The target is SH3 domain-binding glutamic acid-rich-like protein from Phlebobranchia.

Target sequence: MGIVVYTTSVFLDKSMRDHQDKVLQFLEVNNIEAEIIDLTMHTSARDVMLERMPEDKKNGKVLPPQVFNGDVYCGSYEDFFLASEEGLPFSFFRIPPPPNSYEEKLLIKKNGCP

Starting nanobody, numbered sequentially along the chain: QVQLVESGGGLVQAGGSLRLSCAASGFTSPILSMAWYRQAPGKEREWVAAIITSDGSTRYADSVKGRFTISRDNAKNTVYLQMNSLKPEDTAVYYCNVLADGEKFFADDYWGQGTQVTVSA

Predicted structure:
Amino acid sequence: MGIVVYTTSVFLDKSMRDHQDKVLQFLEVNNIEAEIIDLTMHTSARDVMLERMPEDKKNGKVLPPQVFNGDVYCGSYEDFFLASEEGLPFSFFRIPPPPNSYEEKLLIKKNGCP
Amino acid sequence: QVQLVESGGGLVQAGGSLRLSCAASGFTSPILSMAWYRQAPGKEREWVAAIITSDGSTRYADSVKGRFTISRDNAKNTVYLQMNSLKPEDTAVYYCNVLADGEKFFADDYWGQGTQVTVSA
């Protein structure tokens, strides 16, 4: 089980590209292993992604990136952004934060453990 | 109505060449990419090559890199696949694929009916 990110090489606008890049850059900078599935080159993967997504996340136009960890839907860029604003970007991915990180300290304060 | 018409398939000896064409018509949304897929008997359809509309960049599967070239004529909305140094393992039905700006998903895909390529030893 691991992190899967559905991405695209075709973009409707610069914002879409920037949002995808921010998620991918976080994974790269923090050496988080993830499977990247480019929907431009793997069009059948769209149906798999949509089937796995919660129904309430498909009410509007679905945009990459879409992030999963195993069977758990982590969210889109908006969810990553909100988690990051709260100091909890590793929690967005459903993975433990680095030891002695700010996020670990937040989780210990909140829950008594990371 | 949206139509994708592939042509150019056929029988060729190993080491030979073929050029596939796919003419796209009837699209009301912007075309985002054009691509070729192939499916050999008993196997899943696999991606071969793609060309991105916005910057003209191209991508190739490792199995065809250096042998196949994808190109597009924007005026005709036609994509080509130049297939050189063909091998028996390239034998498959080749499908044209188009991604266009979508309504429920950011892009909708469209498929042609396929053109058979057979490479004899």

All structures are computed, and every statement about binding is a prediction drawn from the modeled interface rather than a measurement.

In the candidate carrying L32M and G102V, predicted recognition of the target is far poorer than in the starting design, which remains the reference. Leu32 in CDR1 rests against target Val10 and Leu12, and the backbone of Gly102 in CDR3 hydrogen-bonds to target Lys61. The candidate has no reliable pose. Methionine is more flexible than leucine and valine restricts the backbone more than glycine, so either could be responsible.

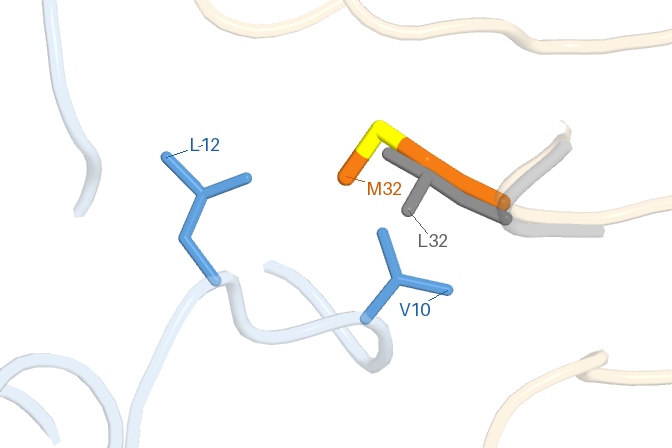
L32M beside target Val10 and Leu12, with the old side chain in gray, the new one in orange and target residues in blue. Each close-up shows one of several predicted models, with close polar atoms joined by dashes; a bond that most other predictions lack is treated as absent in the text.

S33G on its own appears to hurt predicted binding severely and is discarded. Ser33 in CDR1 only grazes target Val10 and Thr40, yet the glycine candidate cannot be placed with confidence. Such light contacts do not explain the loss, although glycine may loosen the loop.

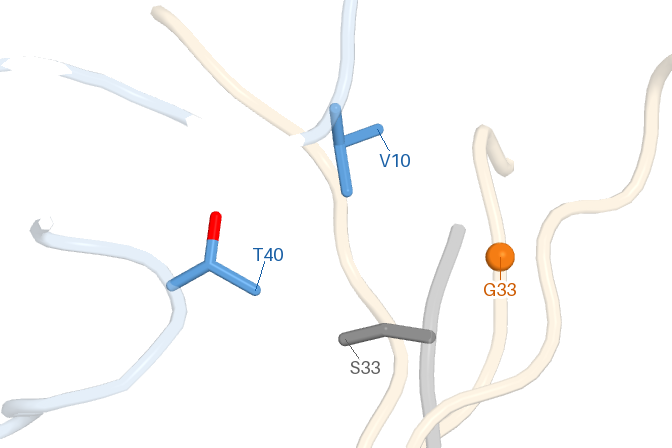
S33G with target Val10 and Thr40.

When I52Y is introduced, predicted affinity falls sharply, and the reference is retained. Ile52 in CDR2 makes a nonpolar contact with target Val10, whereas tyrosine yields no dependable complex. The larger, rigid ring may not fit the space that isoleucine occupies.

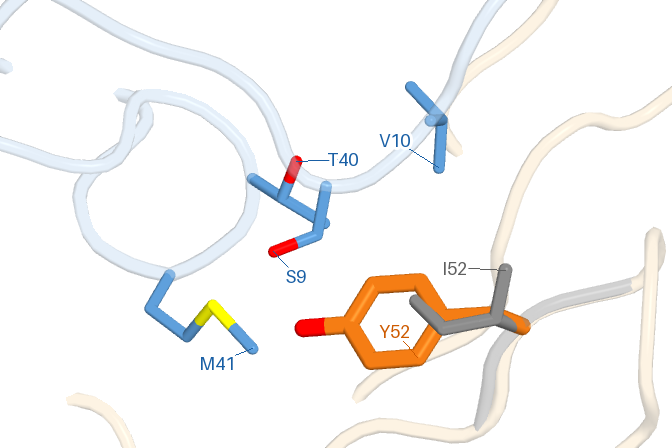
I52Y overlaid on the earlier design's pose, with target Ser9, Val10, Thr40 and Met41.

With F105D and F106G, modeled recognition is much weaker than in the reference, and neither is kept. In CDR3, Phe105 lies against target Leu39, Arg46, Met49 and Val62. Phe106 covers target Thr8, Val10, Met16 and Pro64, and forms a main-chain hydrogen bond with target Val62. Exchanging both rings for a charge and a bare backbone removes much of the loop's hydrophobic surface, which probably explains why no clear pose emerges.

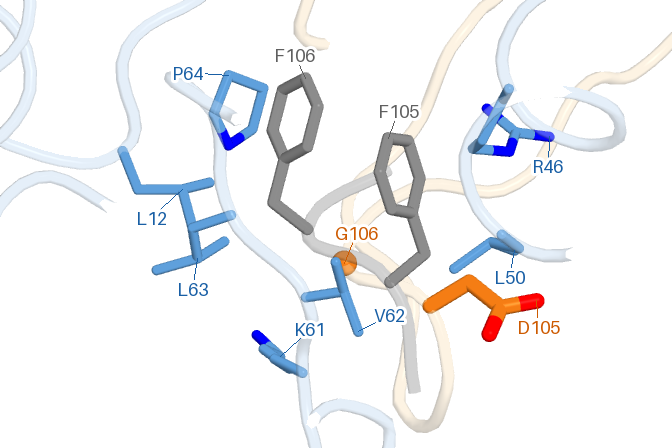
F105D and F106G with target Leu12, Arg46, Leu50 and Lys61 to Pro64.

The pair N97K and F105G is predicted to damage binding heavily and is dropped. Asn97, at the base of CDR3, makes only marginal contact with target Thr43, while Phe105 occupies the patch around target Leu39 and Met49. The candidate's placement is uncertain. Loss of the ring is the likelier cause, but the added lysine cannot be excluded.

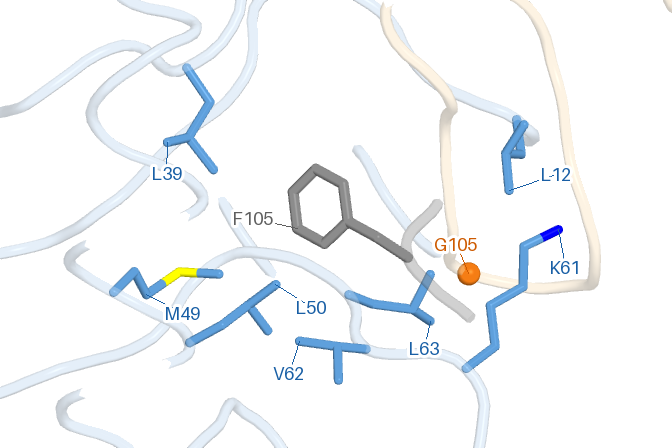
F105G overlaid on the earlier design's pose, with target Leu12, Leu39, Met49, Leu50 and Lys61 to Leu63.

Introducing F106P and D109E lowers computed affinity steeply, leaving the reference unchanged. Proline lacks both the ring of Phe106 and an amide hydrogen, so it could disrupt packing as well as backbone pairing with target Val62. Asp109 in CDR3 forms a salt bridge with target Arg46, and glutamate keeps the charge but extends its reach. No credible pose remains, and the two effects cannot be separated.

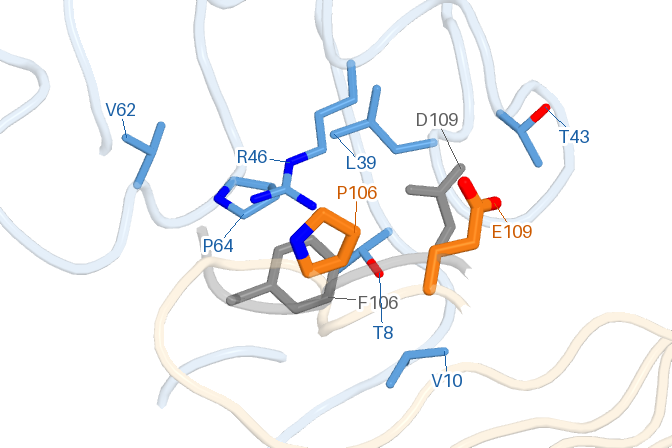
F106P and D109E with target Thr8, Val10, Leu39, Thr43, Arg46, Val62 and Pro64.

In the F106V candidate, predicted recognition is far below that of the reference, so phenylalanine stays. With no settled pose, this single replacement suggests that hydrophobicity alone is insufficient here. Valine is short and branches next to the backbone, and may fail to reach target Thr8, Met16 and Pro64.

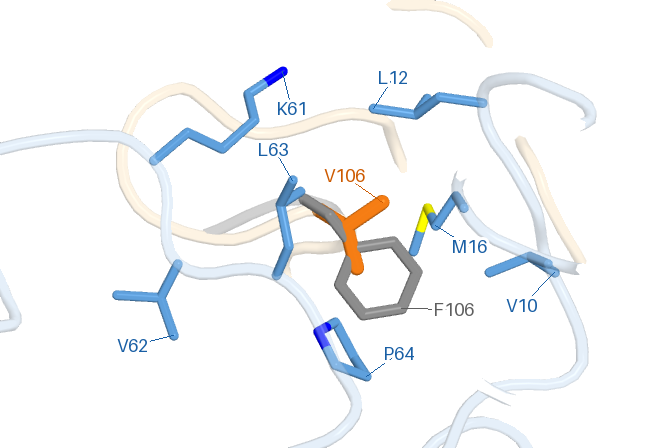
F106V with target Val10, Leu12, Met16 and Lys61 to Pro64.

A107Y appears to help predicted binding, and this candidate becomes the reference. Ala107 in CDR3 contributes a backbone hydrogen bond to target Arg46. Tyr107 instead packs against target Leu39, Thr43 and Arg46 and hydrogen-bonds to the Leu39 backbone, while binder Phe105 gains contact with target Leu50. A ring with a polar tip seems well suited to this mixed surface, covering area that alanine cannot reach.

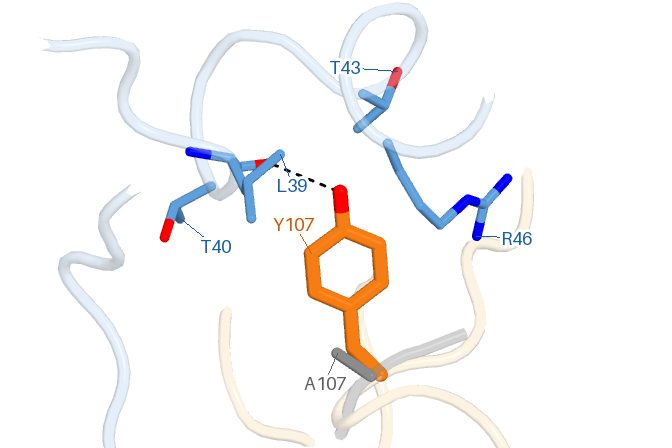
A107Y with target Leu39, Thr40, Thr43 and Arg46.

When L99Q and G102N are added, modeled affinity drops markedly, and both are rejected. In CDR3, Gln99 trades the packing of leucine on target Thr40 for a hydrogen bond to the backbone of target Leu39, and Asn102 preserves the backbone bond to target Lys61. Binder Tyr37 gains contact with target Thr43, and Phe106 with target Leu12 and Leu63. However, the main-chain bond from Phe106 to target Val62 and the salt bridge from Asp109 to target Arg46 both disappear. These losses suggest a shift in the loop that the new contacts do not offset.

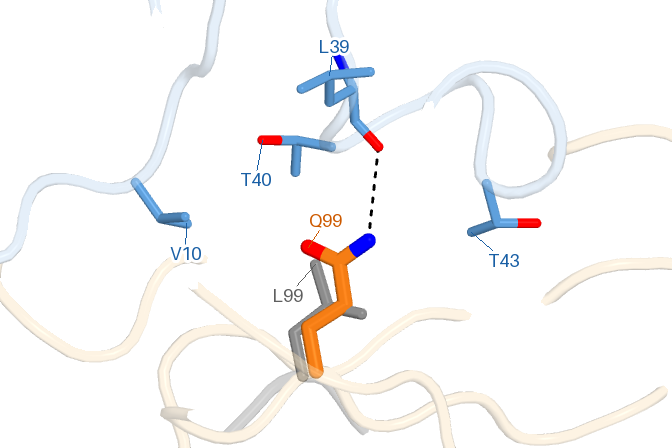
L99Q with target Val10, Leu39, Thr40 and Thr43.

With K104E, predicted recognition is about equal to that of the reference, which is retained. Lysine and glutamate at this CDR3 position make the same main-chain hydrogen bond with target Val62. An interaction made through the backbone plausibly explains why reversing the charge matters so little.

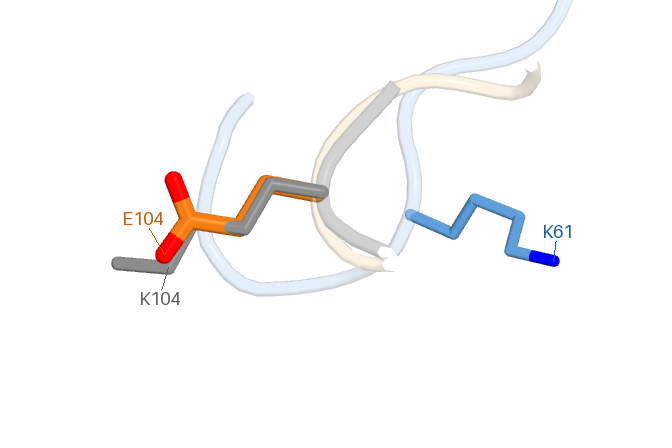
K104E with target Lys61.

F106R is predicted to impair binding greatly and is not adopted. In the reference, Phe106 contacts target Thr8, Val10, Met16, Leu39 and Pro64, while the arginine candidate has no trustworthy pose. Arginine has ample length, but burying its charge among these mostly nonpolar groups is probably costly.

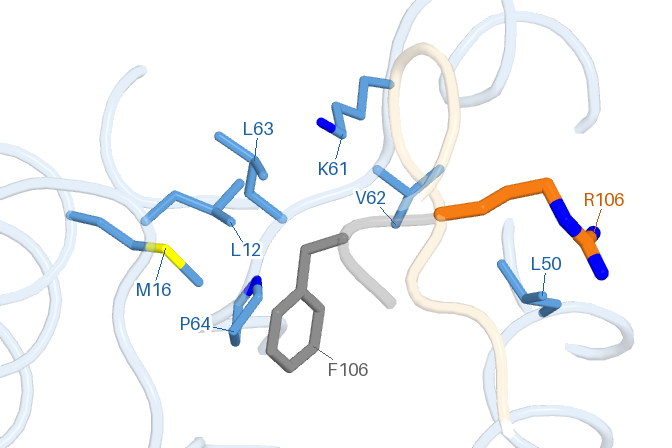
F106R overlaid on the earlier design's pose, with target Leu12, Met16, Leu50 and Lys61 to Pro64.

When D101E and K104D are introduced together, predicted affinity rises, and both pass into the reference. Like aspartate before it, Glu101 in CDR3 touches target Leu12 and forms a salt bridge with target Lys61. Asp104 keeps the main-chain bond to target Val62. Binder Phe106 gains contact with target Leu12, and Phe105 loses target Leu39. These modest changes do not clearly explain the gain. A longer acid or extra negative charge near target Lys61 may help, although the similar reversal K104E is neutral alone.

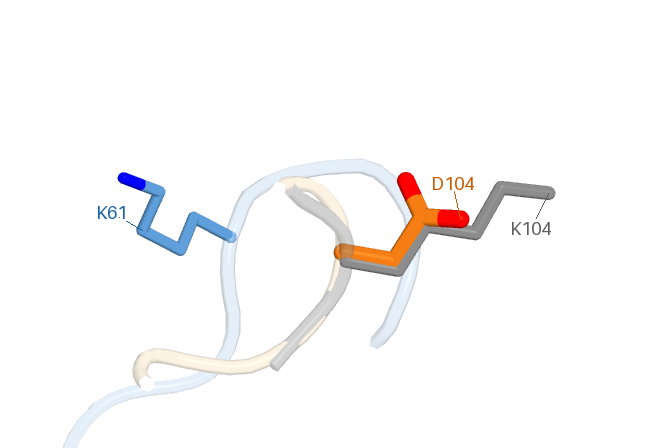
K104D with target Lys61.

In the candidate with S33L and F106L, modeled recognition improves over the reference, and both are carried forward. Leu33 packs against target Val10, which serine only brushes. Leu106 gives up target Val10 and Leu39 but retains Thr8, Leu12, Met16, Leu63, Pro64 and the main-chain bond with Val62. Elsewhere, binder Ala50 meets target Met41, Ile52 meets target Ser9, and Phe105 exchanges target Leu50 for Leu39. The leucines may be complementary, one covering Val10 as the other leaves it, so neither can be credited alone. Position 106 evidently need not be aromatic in this setting.

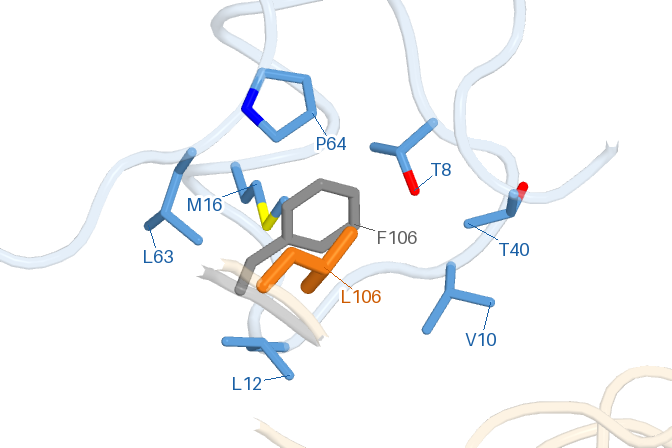
F106L with target Thr8, Val10, Leu12, Met16, Thr40, Leu63 and Pro64.

The combination of A50K and R59E appears very harmful to predicted binding and is set aside. In CDR2, Ala50 and Arg59 both lie against target Met41, and Arg59 also hydrogen-bonds to target Ser9. The candidate cannot be positioned reliably. Lysine may crowd the methionine, while glutamate cannot donate a hydrogen bond as arginine does and may be repelled by target Asp38.

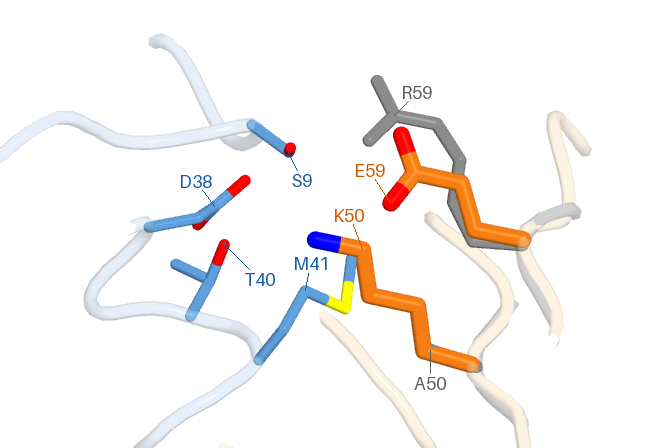
A50K and R59E overlaid on the earlier design's pose, with target Ser9, Asp38, Thr40 and Met41.

With G102L and F105L in the binder, computed affinity falls substantially, and the reference stands. Gly102 bonds to target Lys61 through its backbone, and Phe105 spans target Leu39, Arg46, Met49 and Val62. No convincing pose is found. Leucine may be too small at position 105 or may hinder the loop's turn at position 102.

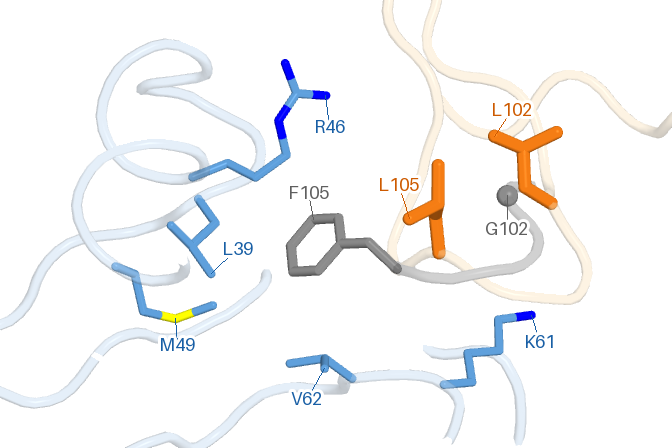
G102L and F105L overlaid on the earlier design's pose, with target Leu39, Arg46, Met49, Lys61 and Val62.

In the candidate carrying L33A and Y107P, predicted recognition is much poorer than in the reference, and both are discarded. Alanine shortens the side chain that meets target Val10. Proline removes the ring lying across target Leu39, Thr40, Thr43 and Arg46, along with its hydrogen bond to the Leu39 backbone. The resulting lack of a clear pose could reflect lost packing, a constrained CDR3 or both.

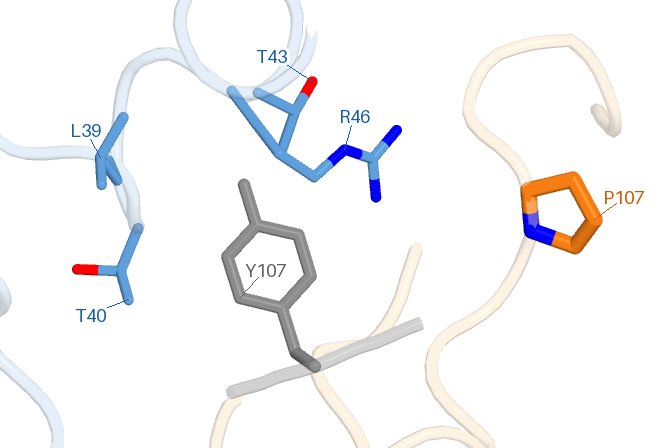
Y107P overlaid on the earlier design's pose, with target Leu39, Thr40, Thr43 and Arg46.

E103V with L106R is predicted to weaken binding drastically, so the reference is kept. Glu103 in CDR3 has only slight contact with target Lys61, whereas Leu106 sits among target Thr8, Leu12, Met16, Leu63 and Pro64. The complex is poorly defined. Arginine is the likelier cause, given the result of F106R alone, although valine may contribute.

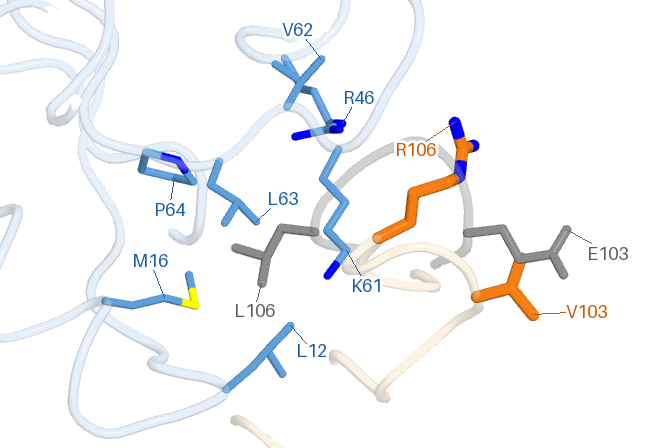
E103V and L106R with target Leu12, Met16, Arg46 and Lys61 to Pro64.

The best design overall carries S33L, D101E, K104D, F106L and A107Y. Its interface is modeled with confidence, and its predicted binding is far better than that of the starting nanobody.

Final sequence: QVQLVESGGGLVQAGGSLRLSCAASGFTSPILLMAWYRQAPGKEREWVAAIITSDGSTRYADSVKGRFTISRDNAKNTVYLQMNSLKPEDTAVYYCNVLAEGEDFLYDDYWGQGTQVTVSA

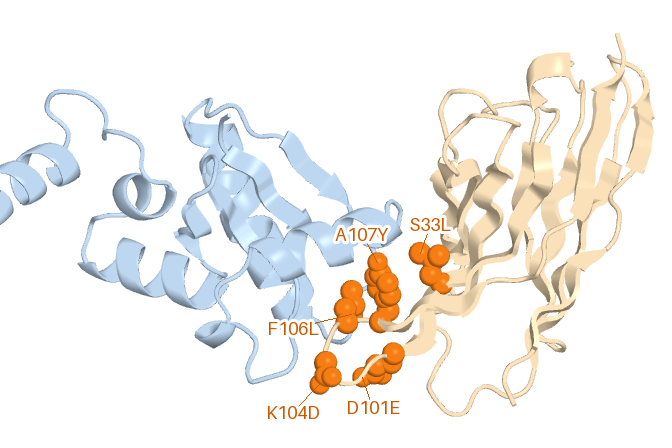
The final complex, with the target in pale blue, the binder in pale orange and side chains that differ from the start as orange spheres.

For this target, the predictions favor a CDR3 with a hydrophobic center at binder positions 105 to 107. Phenylalanine is retained at 105, against target Leu39, Arg46, Met49 and Val62, although its alternatives appear only alongside other replacements. Position 106 suits a sizable nonpolar side chain, either phenylalanine or leucine accompanied by Leu33. Tyrosine at 107, which combines packing with a hydrogen bond to the target Leu39 backbone, gives the only gain attributable to a single replacement.

Around this center, the favored design has acids at 101 and 109 facing target Lys61 and Arg46, and backbone pairing from 104 and 106 to target Val62. Position 104 tolerates either charge. Binder Leu32, Leu33 and Ile52 cover target Val10, Leu99 rests on target Thr40, and Tyr37, Trp47, Ala50 and Arg59 surround target Met41.

The predictions argue most directly against valine or arginine at 106, glycine at 33 and tyrosine at 52. Paired replacements also suggest caution with glycine or proline at 106, proline at 107, any side chain in place of Gly102, a smaller residue at 105, a polar residue at 99 and altered charges beside target Met41.